# Designing an antibody Fv against YabP

The target is YabP, a sporulation protein from Clostridia, and this sequence may cover just one domain: MEEKTQTVTIEQQKKITMTSVESVDSFSTQQITLTVEGGRAVITGDALKIVNFSKTNGNFAAEGKISGLKYLGKRDKLAKRLFR

The site spans the strands and loops around two stretches of the target, with a helical patch near its C-terminus. The starting Fv is: VH: DVQLQESGPSLVKPSQTLSLTCSVTGDSITNDIWSWIRKFPGNRLEYMGYVDGSGNTEYNPSLKSRISITRDTSKNQYYLDLNSVTTEDTATYYCANSIFDYWGQGTLVTVSA VL: DIVLTQSPATLSVTPGNSVSLSCRASQSVLPVLHWYQQKSHESPRLLIKFAKDLESGIPSRFSGSGSGTDFTLSINSVETEDFGMYFCQQALDFPSTFGGGTKLEIK

Predicted structure:
């Protein structure tokens, strides 16, 4: 087992690039949610556009007004049970 | 397993408001971004808009100020209201999540007098 | 809005043969181009997301390729359950838009 290094670069609050992204789980012009090692990453902003993503190499990039990046744990399993 | 189900009237008179409900099971609606899409006779699909987990919305400009998408987190439902309908709004209406891997069955709404 | 033009409008094929369906965008939409299948009286079924990524549970005979404005859905060795409508969708620019569809029918 080898550790994977994730690199995140935010340029001029207008572009974000990330490595080791496993999937895109949801996105809109205001929010992008990604699966990453150990949980989720949530990008917030305005006029967001995904400009690069490939599941095979894990590279991700988005452009727009970047207002935030937050790392969260995996989804709450209790909430899924309550709505089943 | 996330499941979506549209409900509402199948017939609406011109100038009235078309109101639909999407009931979501298998996940909390606060965990995704939820869309309405419609399919016109002749197989043309139109993206209508979304509501996210925080209540933010964005609407297709083609619908101008006629559209409203709202939610009720306690019922795990989100809603479409389309005002001042005409026969051109006759379509099958779908709810779906933002990555479009979950769709409802669709509900046909006919606008006629 | 970004216009997606699908061709051909109808594609008749004998099961066992391979086909390619075209989606051309009025401006670059890479990578946010998705492909759907829709059979009569059913909701759309996601096949390919982000131009090339096969959705879980979709047979490997489906594949996607493309660059900037030109995208292709390929079906190797068409099976009888593959007949129906196919749509492309861009979700790069709001509002998201769909192509007019290609009907795949038995020859």
């Amino acid at each position: 087992m080898e550790e994977k290094t994730q690199t995140v670069t935010i340029e001029q609050q207008k572009k974000i690039t990330m490595t080791s992204v496993e999937s895109v789980d949801s996105f809109s012009t205001q929010q992008i949610t990604l699966t990453v090692e150990g949980g989720r990453a949530v990008i917030t902003g305005d006029a967001l556009k995904i400009v690069n993503f490939s599941k095979t190499n894990g590279n991700f990039a988005a452009e727009g007004k970047i207002s935030g990046l937050k790392y969260l744990g995996k989804r709450d399993k209790l909430a899924k049970r309550l709505f089943r | 397993d996330v499941q979506l189900q549209e409900s509402g009237p199948s017939l609406v008179k011109p100038s009235q408001t078309l109101s639909l409900t999407c009931s979501v099971t298998g996940d909390s609606i606060t965990n995704d971004i939820w869309s309405w899409i419609r399919k016109f006779p002749g197989n043309r699909l139109e993206y209508m808009g979304y509501v996210d987990g925080s209540g933010n919305t964005e609407y297709n400009p083609s619908l101008k100020s006629r559209i409203s998408i709202t939610r009720d987190t306690s019922k795990n439902q989100y809603y479409l209201d389309l005002n001042s309908v005409t026969t051109e709004d006759t379509a099958t209406y779908y709810c779906a999540n933002s990555i479009f891997d979950y769709w409802g069955q669709g509900t046909l709404v006919t606008v006629s007098a | 809005d970004i216009v997606l033009t699908q061709s051909p409008a109808t594609l008749s094929v004998t099961p066992g043969n391979s086909v390619s369906l075209s989606c051309r965008a009025s401006q670059s939409v890479l990578p946010v181009l998705h492909w759907y299948q829709q059979k009569s009286h059913e909701s759309p079924r996601l096949l390919i997301k982000f131009a090339k990524d096969l959705e879980s549970g979709i047979p490997s005979r489906f594949s996607g390729s493309g660059s900037g404005t030109d995208f292709t859905l390929s079906i190797n060795s068409v099976e009888t359950e593959d007949f129906g409508m196919y749509f492309c969708q861009q979700a790069l620019d709001f509002p998201s838009t769909f192509g007019g569809g290609t009907k795949l029918e038995i020859k």

Binder residues carry H: or L: for the heavy or light chain, numbered sequentially along each, and target residues have no prefix. All structures and outcomes here come from a prediction model, so real binding may differ. Each round mutates the parent sequence, meaning the best design so far.

## The heavy-chain loops and the strands around Phe27

Round 1 tries H:Glu58Phe + L:Pro31Asn, and against the target this variant is predicted to perform worse than the parent sequence. H:Glu58 hydrogen-bonds to Thr29, which a phenyl ring cannot do, while L:Pro31 rests against Ile50, Val51 and Asn52. The variant has no reliable docking geometry, so I can't divide the blame.

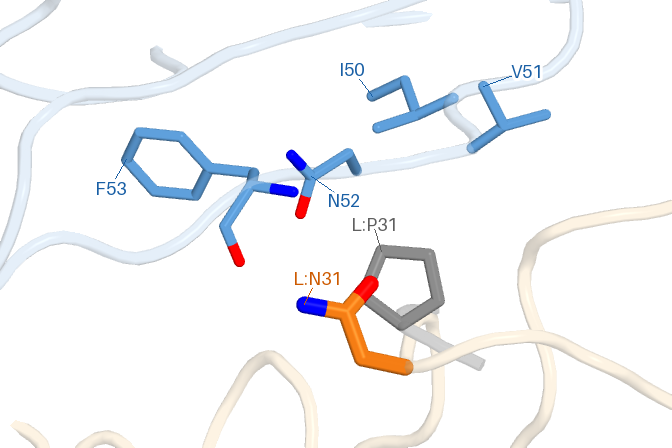
L:Pro31Asn overlaid on the parent pose near Ile50 to Phe53, with the old side chain gray, the new one orange and target residues blue. Dashes in these pictures mark polar contacts in a single prediction; the text counts only contacts that most of the models share.

In round 2, H:Ile99Met makes the Fv a better predicted binder than the parent sequence. Isoleucine at this CDR-H3 position touches Asp25 and Phe27, and methionine keeps those while reaching Val24 and Ser26. A longer, flexible, unbranched side chain probably follows the strand more closely. The mutation is carried forward.

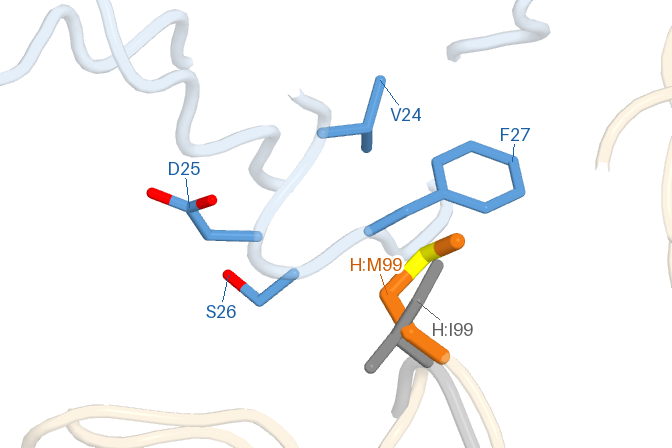
H:Ile99Met beside Val24, Asp25, Ser26 and Phe27.

Round 3 combines H:Tyr50His + L:Phe50His + L:Asp93Asn, and computed binding strength falls far below that of the parent sequence. In the parent, H:Tyr50 hydrogen-bonds to Thr29 and Gln30, L:Phe50 covers Val24, Ile50 and Phe53, and L:Asp93 forms a salt bridge with Lys49. The model cannot place the variant confidently, and shrinking either ring or removing the charge could be responsible.

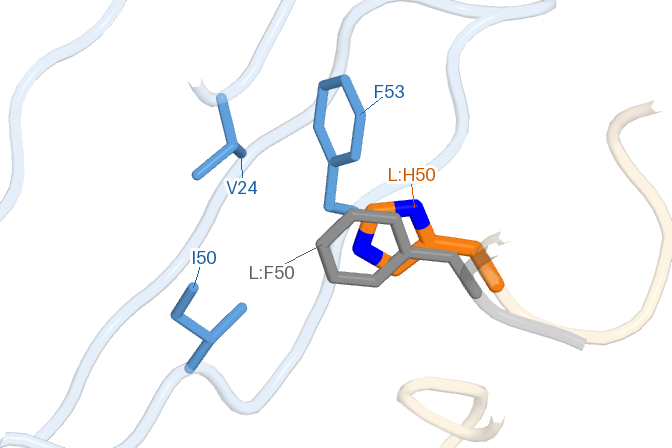
L:Phe50His overlaid on the parent pose near Val24, Ile50 and Phe53.

## CDR-L1, CDR-L2 and the stretch from Ile50 to Lys55

With L:Leu30Tyr in round 4, the parent sequence is expected to be roughly matched as a binder. Both leucine and tyrosine only graze Val51, so the ring seems to add little here. The parent stays as it is.

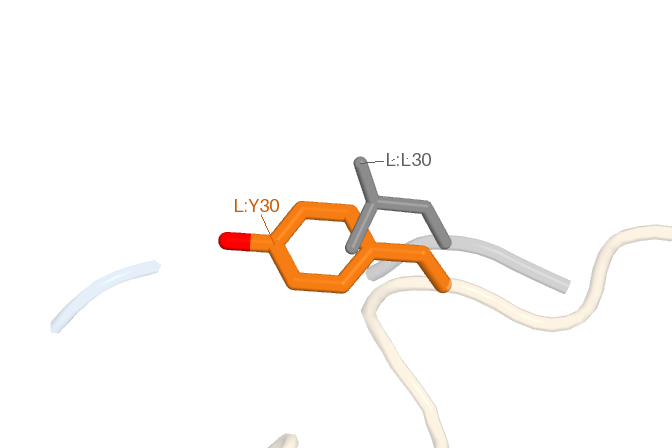
L:Leu30Tyr, with no target residue close enough to draw.

Round 5's variant, H:Asn56Phe + L:Asp53Leu, is predicted to perform far worse than the parent sequence. H:Asn56 lies against Gln30, and L:Asp53 accepts a hydrogen bond from the Lys55 backbone. No dependable complex emerges, plausibly because greasy side chains now face polar partners.

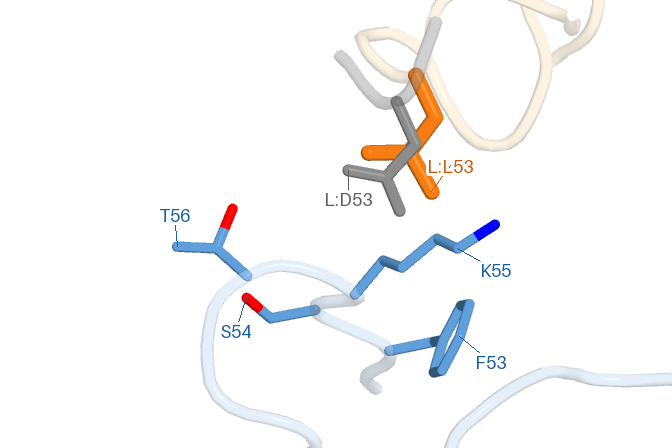
L:Asp53Leu near Phe53, Ser54, Lys55 and Thr56.

In round 6, H:Ile29Val + L:Leu30Tyr + L:Pro31Asn yields a better modelled binder than the parent sequence. L:Asn31 trades proline's nonpolar contacts for hydrogen bonds to Asn52 and the Phe53 backbone, and L:Tyr30 now settles against Val51. H:29 has no steady target contact with either side chain. Elsewhere, H:Tyr50 swaps its Gln30 bond for one to the Thr29 backbone, and H:Asn56 bonds to Gln30.

The new amide is an attractive explanation, since tyrosine alone changed little, but it is never tested by itself. Its success in this company also shifts suspicion for round 1 toward H:Glu58Phe. All three mutations are kept.

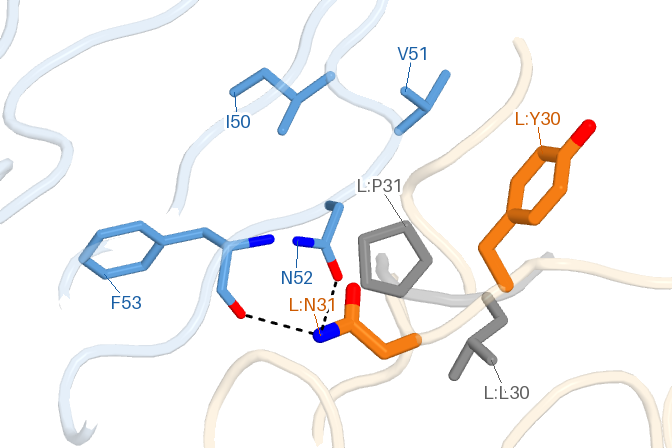
L:Pro31Asn and L:Leu30Tyr beside Ile50, Val51, Asn52 and Phe53.

For round 7's H:Ser28Ala + L:Tyr30Thr + L:Asp53Leu, predicted binding is much weaker than for the parent sequence. These positions normally meet Phe83, Val51 and the Ser54–Lys55 segment, respectively, and the variant's placement is uncertain. L:Asp53Leu is shared with round 5, which makes the loss of its hydrogen-bond acceptor a reasonable suspect.

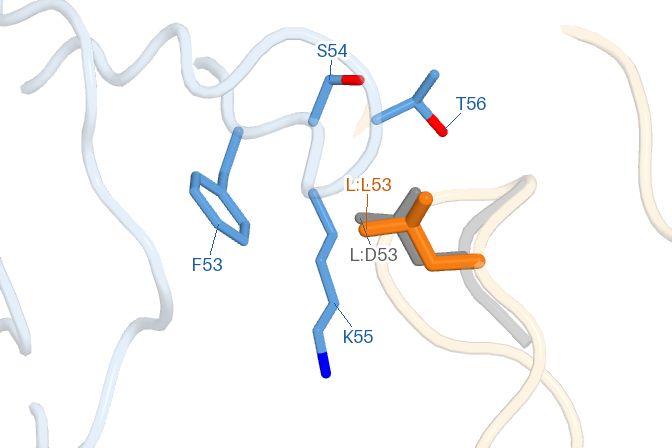
L:Asp53Leu overlaid on the parent pose near Phe53 to Thr56.

If round 8's H:Gly26Ser + L:Tyr30Thr + L:Asn31Asp goes in, the parent sequence remains by far the better predicted binder. H:Gly26 only brushes Lys80 and Arg84. Threonine offers Val51 less surface than tyrosine, and aspartate lacks the donor group that asparagine can offer around Asn52 and Phe53. Without a trustworthy structure, these remain guesses.

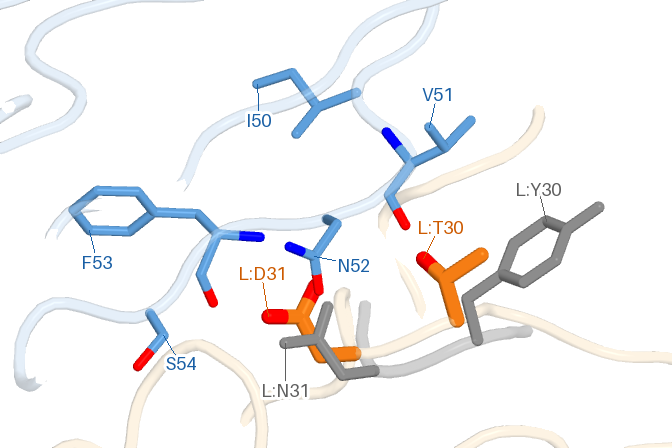
L:Asn31Asp and L:Tyr30Thr overlaid on the parent pose near Ile50 to Ser54.

## The Val24–Ser28 strand and its neighbours

Round 9 tests L:Phe50His alone, which is expected to perform far worse than the parent sequence. The phenyl ring sits on Val24, Ile50 and Phe53, and with histidine the model finds no convincing fit. A smaller, polar ring probably suits this hydrophobic patch poorly. This mutation would be enough to explain round 3, leaving its two companions unjudged.

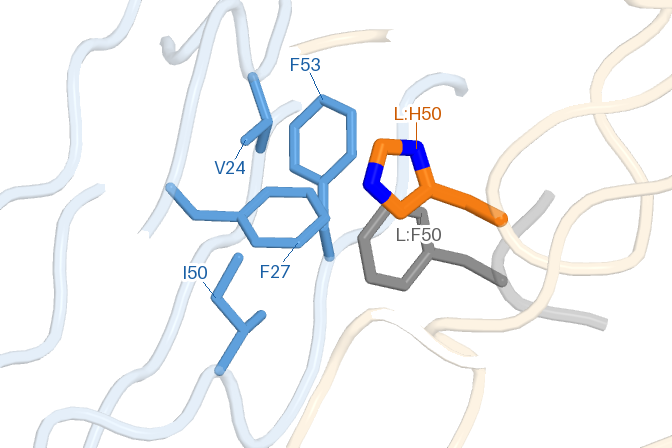
L:Phe50His near Val24, Phe27, Ile50 and Phe53.

In round 10, H:Ile33Leu makes the Fv a much poorer predicted binder than the parent sequence. Isoleucine spans Ser26, Phe27 and Ser28, whereas leucine keeps only Ser28. H:Tyr50 also loses its bond to the Thr29 backbone, and H:Asp27 leaves Lys80. The two side chains are isomers, so the position of the branch apparently matters.

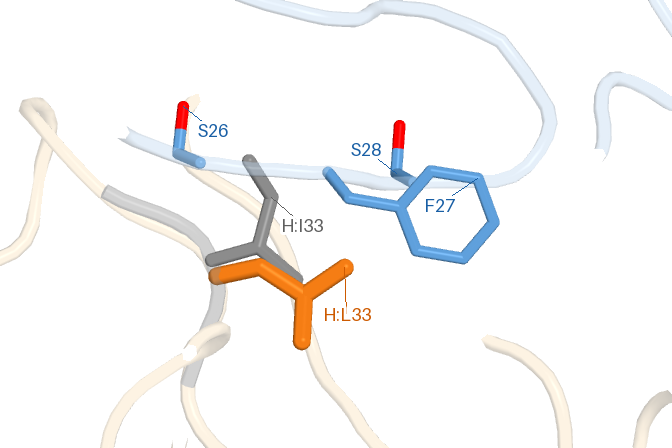
H:Ile33Leu beside Ser26, Phe27 and Ser28.

Round 11 brings H:Asp32Arg + H:Tyr50Thr + L:Phe50Ile, with computed binding far weaker than the parent's. H:Asp32 only skims Asp25 and Ser26, but the other mutations remove the rings serving Ser28 and Thr29 and the Val24 patch. The complex is too uncertain to say whether isoleucine alone could stand in for L:Phe50.

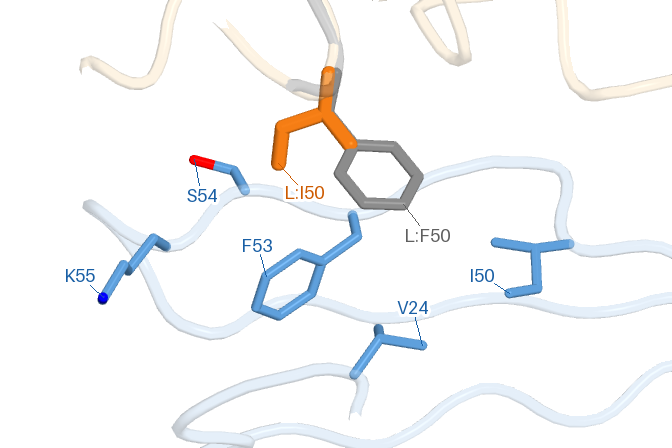
L:Phe50Ile overlaid on the parent pose near Val24, Ile50 and Phe53.

## The Thr29 loop, Lys55 and the helical patch

With H:Gly26Arg + H:Glu58Met + L:Tyr30Ser in round 12, the parent sequence is expected to stay well ahead as a binder. Arginine would add positive charge near Lys80 and Arg84, methionine gives up the carboxylate that bonds to Thr29, and serine offers Val51 little. Any of these could contribute, and no reliable pose separates them.

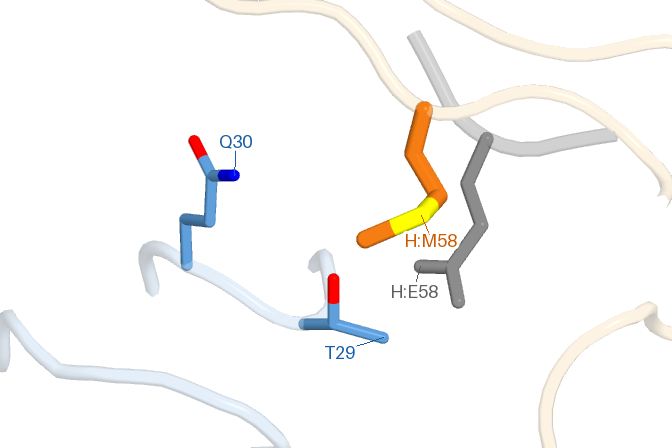
H:Glu58Met near Thr29 and Gln30.

Round 13's L:Asp53Ser variant is modelled as performing worse than the parent sequence. Aspartate lies against Ser54 and Lys55 and bonds to the latter's backbone, while serine retains only a faint touch on Lys55. Polarity alone seems insufficient without the carboxylate's reach or charge.

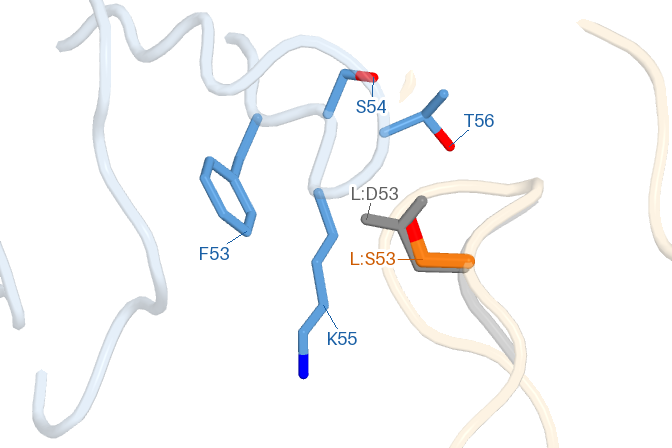
L:Asp53Ser near Phe53, Ser54, Lys55 and Thr56.

In round 14, H:Asp27Asn + H:Ser28Ala + H:Asp32Pro gives a far poorer predicted binder than the parent sequence. These CDR-H1 positions lose their contacts with Lys80, Phe83 and the Asp25–Ser26 pair, respectively, and H:Asn31 lets go of Arg75. Removing acids near a basic patch may hurt, and proline may reshape the loop.

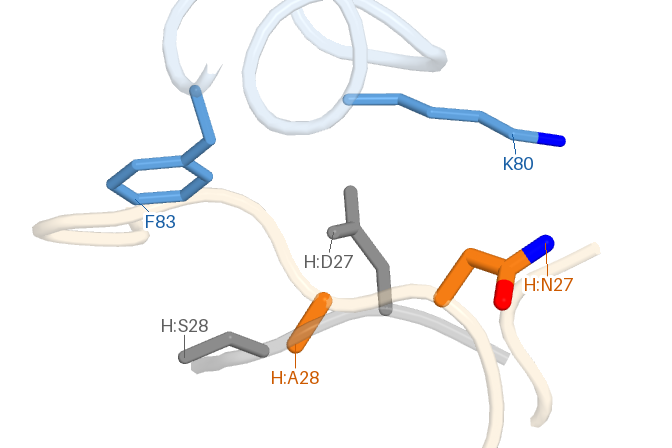
H:Asp27Asn and H:Ser28Ala near Lys80 and Phe83.

## The light-chain loops and the edges of the site

Round 15 pairs H:Gly53Asn + L:Leu92Tyr, and predicted binding strength rises above that of the parent sequence. Glycine had no steady contact, whereas H:Asn53 hydrogen-bonds to Gln31. L:Tyr92 meets Lys49 and Val51 just as leucine did, perhaps with a broader surface. L:Val32 picks up Ile50, while H:Asp27 leaves Lys80. Either mutation could drive the gain, and both are carried forward.

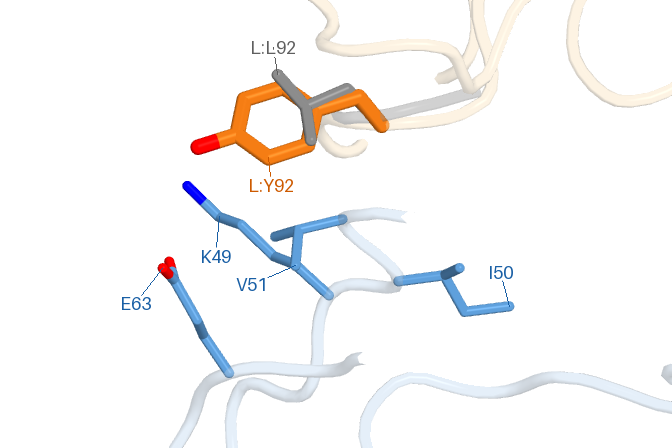
L:Leu92Tyr beside Lys49, Ile50, Val51 and Glu63.

If L:Lys52Ser + L:Phe94Leu is introduced, as in round 16, the parent sequence remains the better computed binder. Neither original residue steadily touches the target, nor does the serine. L:Leu94 gains Thr29 and H:Asp27 forms a salt bridge with Arg75, while H:Met99 loses Ser26. These contacts don't clearly explain the decline.

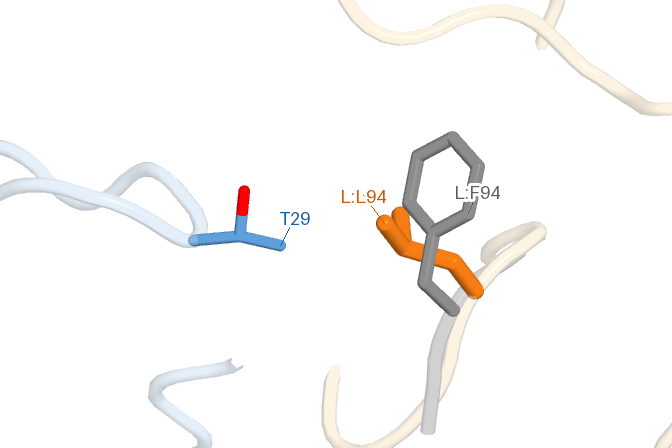
L:Phe94Leu beside Thr29.

Round 17's L:Asp93Ile + L:Phe94Leu is predicted to perform far worse than the parent sequence. The salt bridge to Lys49 dwindles to a glancing contact, L:Leu94 makes no steady contact, and the Fv shifts on the target. Since L:Phe94Leu accompanied a smaller drop in round 16, the lost charge pair is the likelier cause.

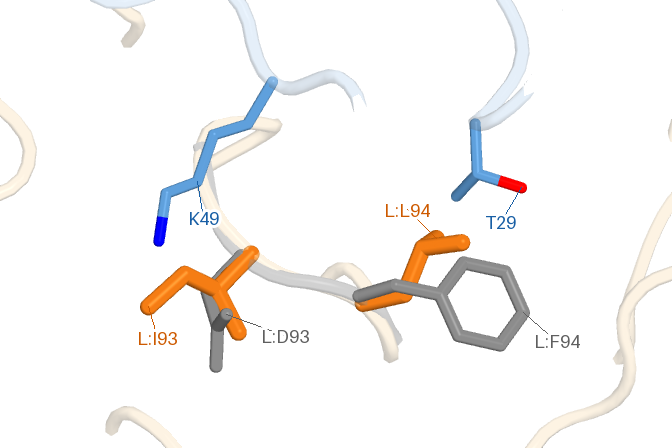
L:Asp93Ile and L:Phe94Leu near Thr29 and Lys49.

In round 18, L:Asp53Arg makes the Fv a much poorer modelled binder than the parent sequence. Arginine touches Phe53 and Lys55, but the backbone hydrogen bond is gone and a positive charge now sits beside the lysine. Repulsion probably explains why it fares worse than serine did.

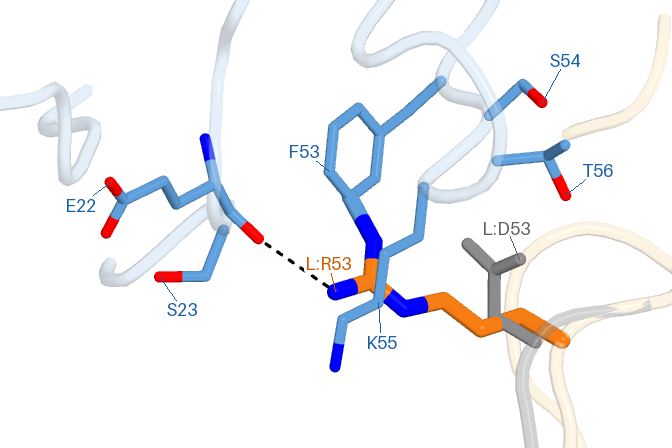
L:Asp53Arg near Glu22, Ser23 and Phe53 to Thr56.

## The whole interface

The best design comes from round 15 and carries H:Ile29Val + H:Gly53Asn + H:Ile99Met + L:Leu30Tyr + L:Pro31Asn + L:Leu92Tyr. It has a confidently modelled interface and is predicted to bind far better than the starting Fv: VH: DVQLQESGPSLVKPSQTLSLTCSVTGDSVTNDIWSWIRKFPGNRLEYMGYVDNSGNTEYNPSLKSRISITRDTSKNQYYLDLNSVTTEDTATYYCANSMFDYWGQGTLVTVSA VL: DIVLTQSPATLSVTPGNSVSLSCRASQSVYNVLHWYQQKSHESPRLLIKFAKDLESGIPSRFSGSGSGTDFTLSINSVETEDFGMYFCQQAYDFPSTFGGGTKLEIK

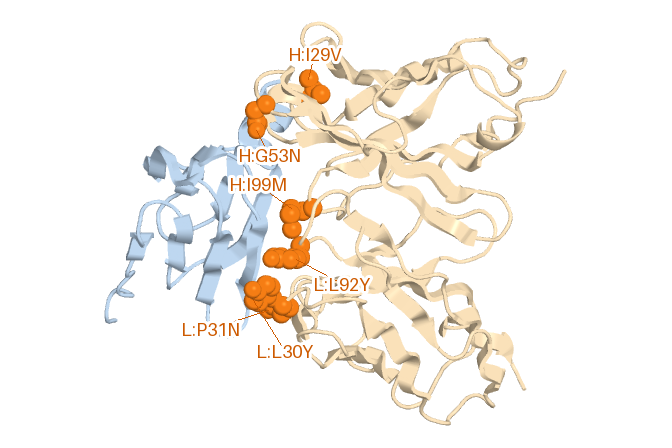
The final complex, with the target pale blue, the binder pale orange and side chains that differ from the start as orange spheres.

The predictions favor well-fitted hydrophobic side chains over the strands: phenylalanine at L:50 for Val24 and Phe53, β-branched isoleucine at H:33 for Ser26 to Ser28, and flexible methionine at H:99 for Val24 to Ser26. Single mutations support all three, along with aspartate at L:53 for Lys55.

The evidence for the rest comes from combined mutations. It favors an acid at L:93 for Lys49, asparagine at L:31 for Asn52 and the Phe53 backbone, and tyrosines at L:30 and L:92 against Val51. The Thr29–Gln31 loop appears to want hydrogen-bonding partners, supplied by H:Tyr50, H:Asn53, H:Asn56 and H:Glu58. H:Asp27, finally paired with Lys77, suits the basic helical patch, though its partner varies.

Going by these predictions, avoid histidine on the hydrophobic patch, leucine at H:33, positive charge beside Lys55, and nonpolar replacements for residues that form the hydrogen bonds and salt bridges.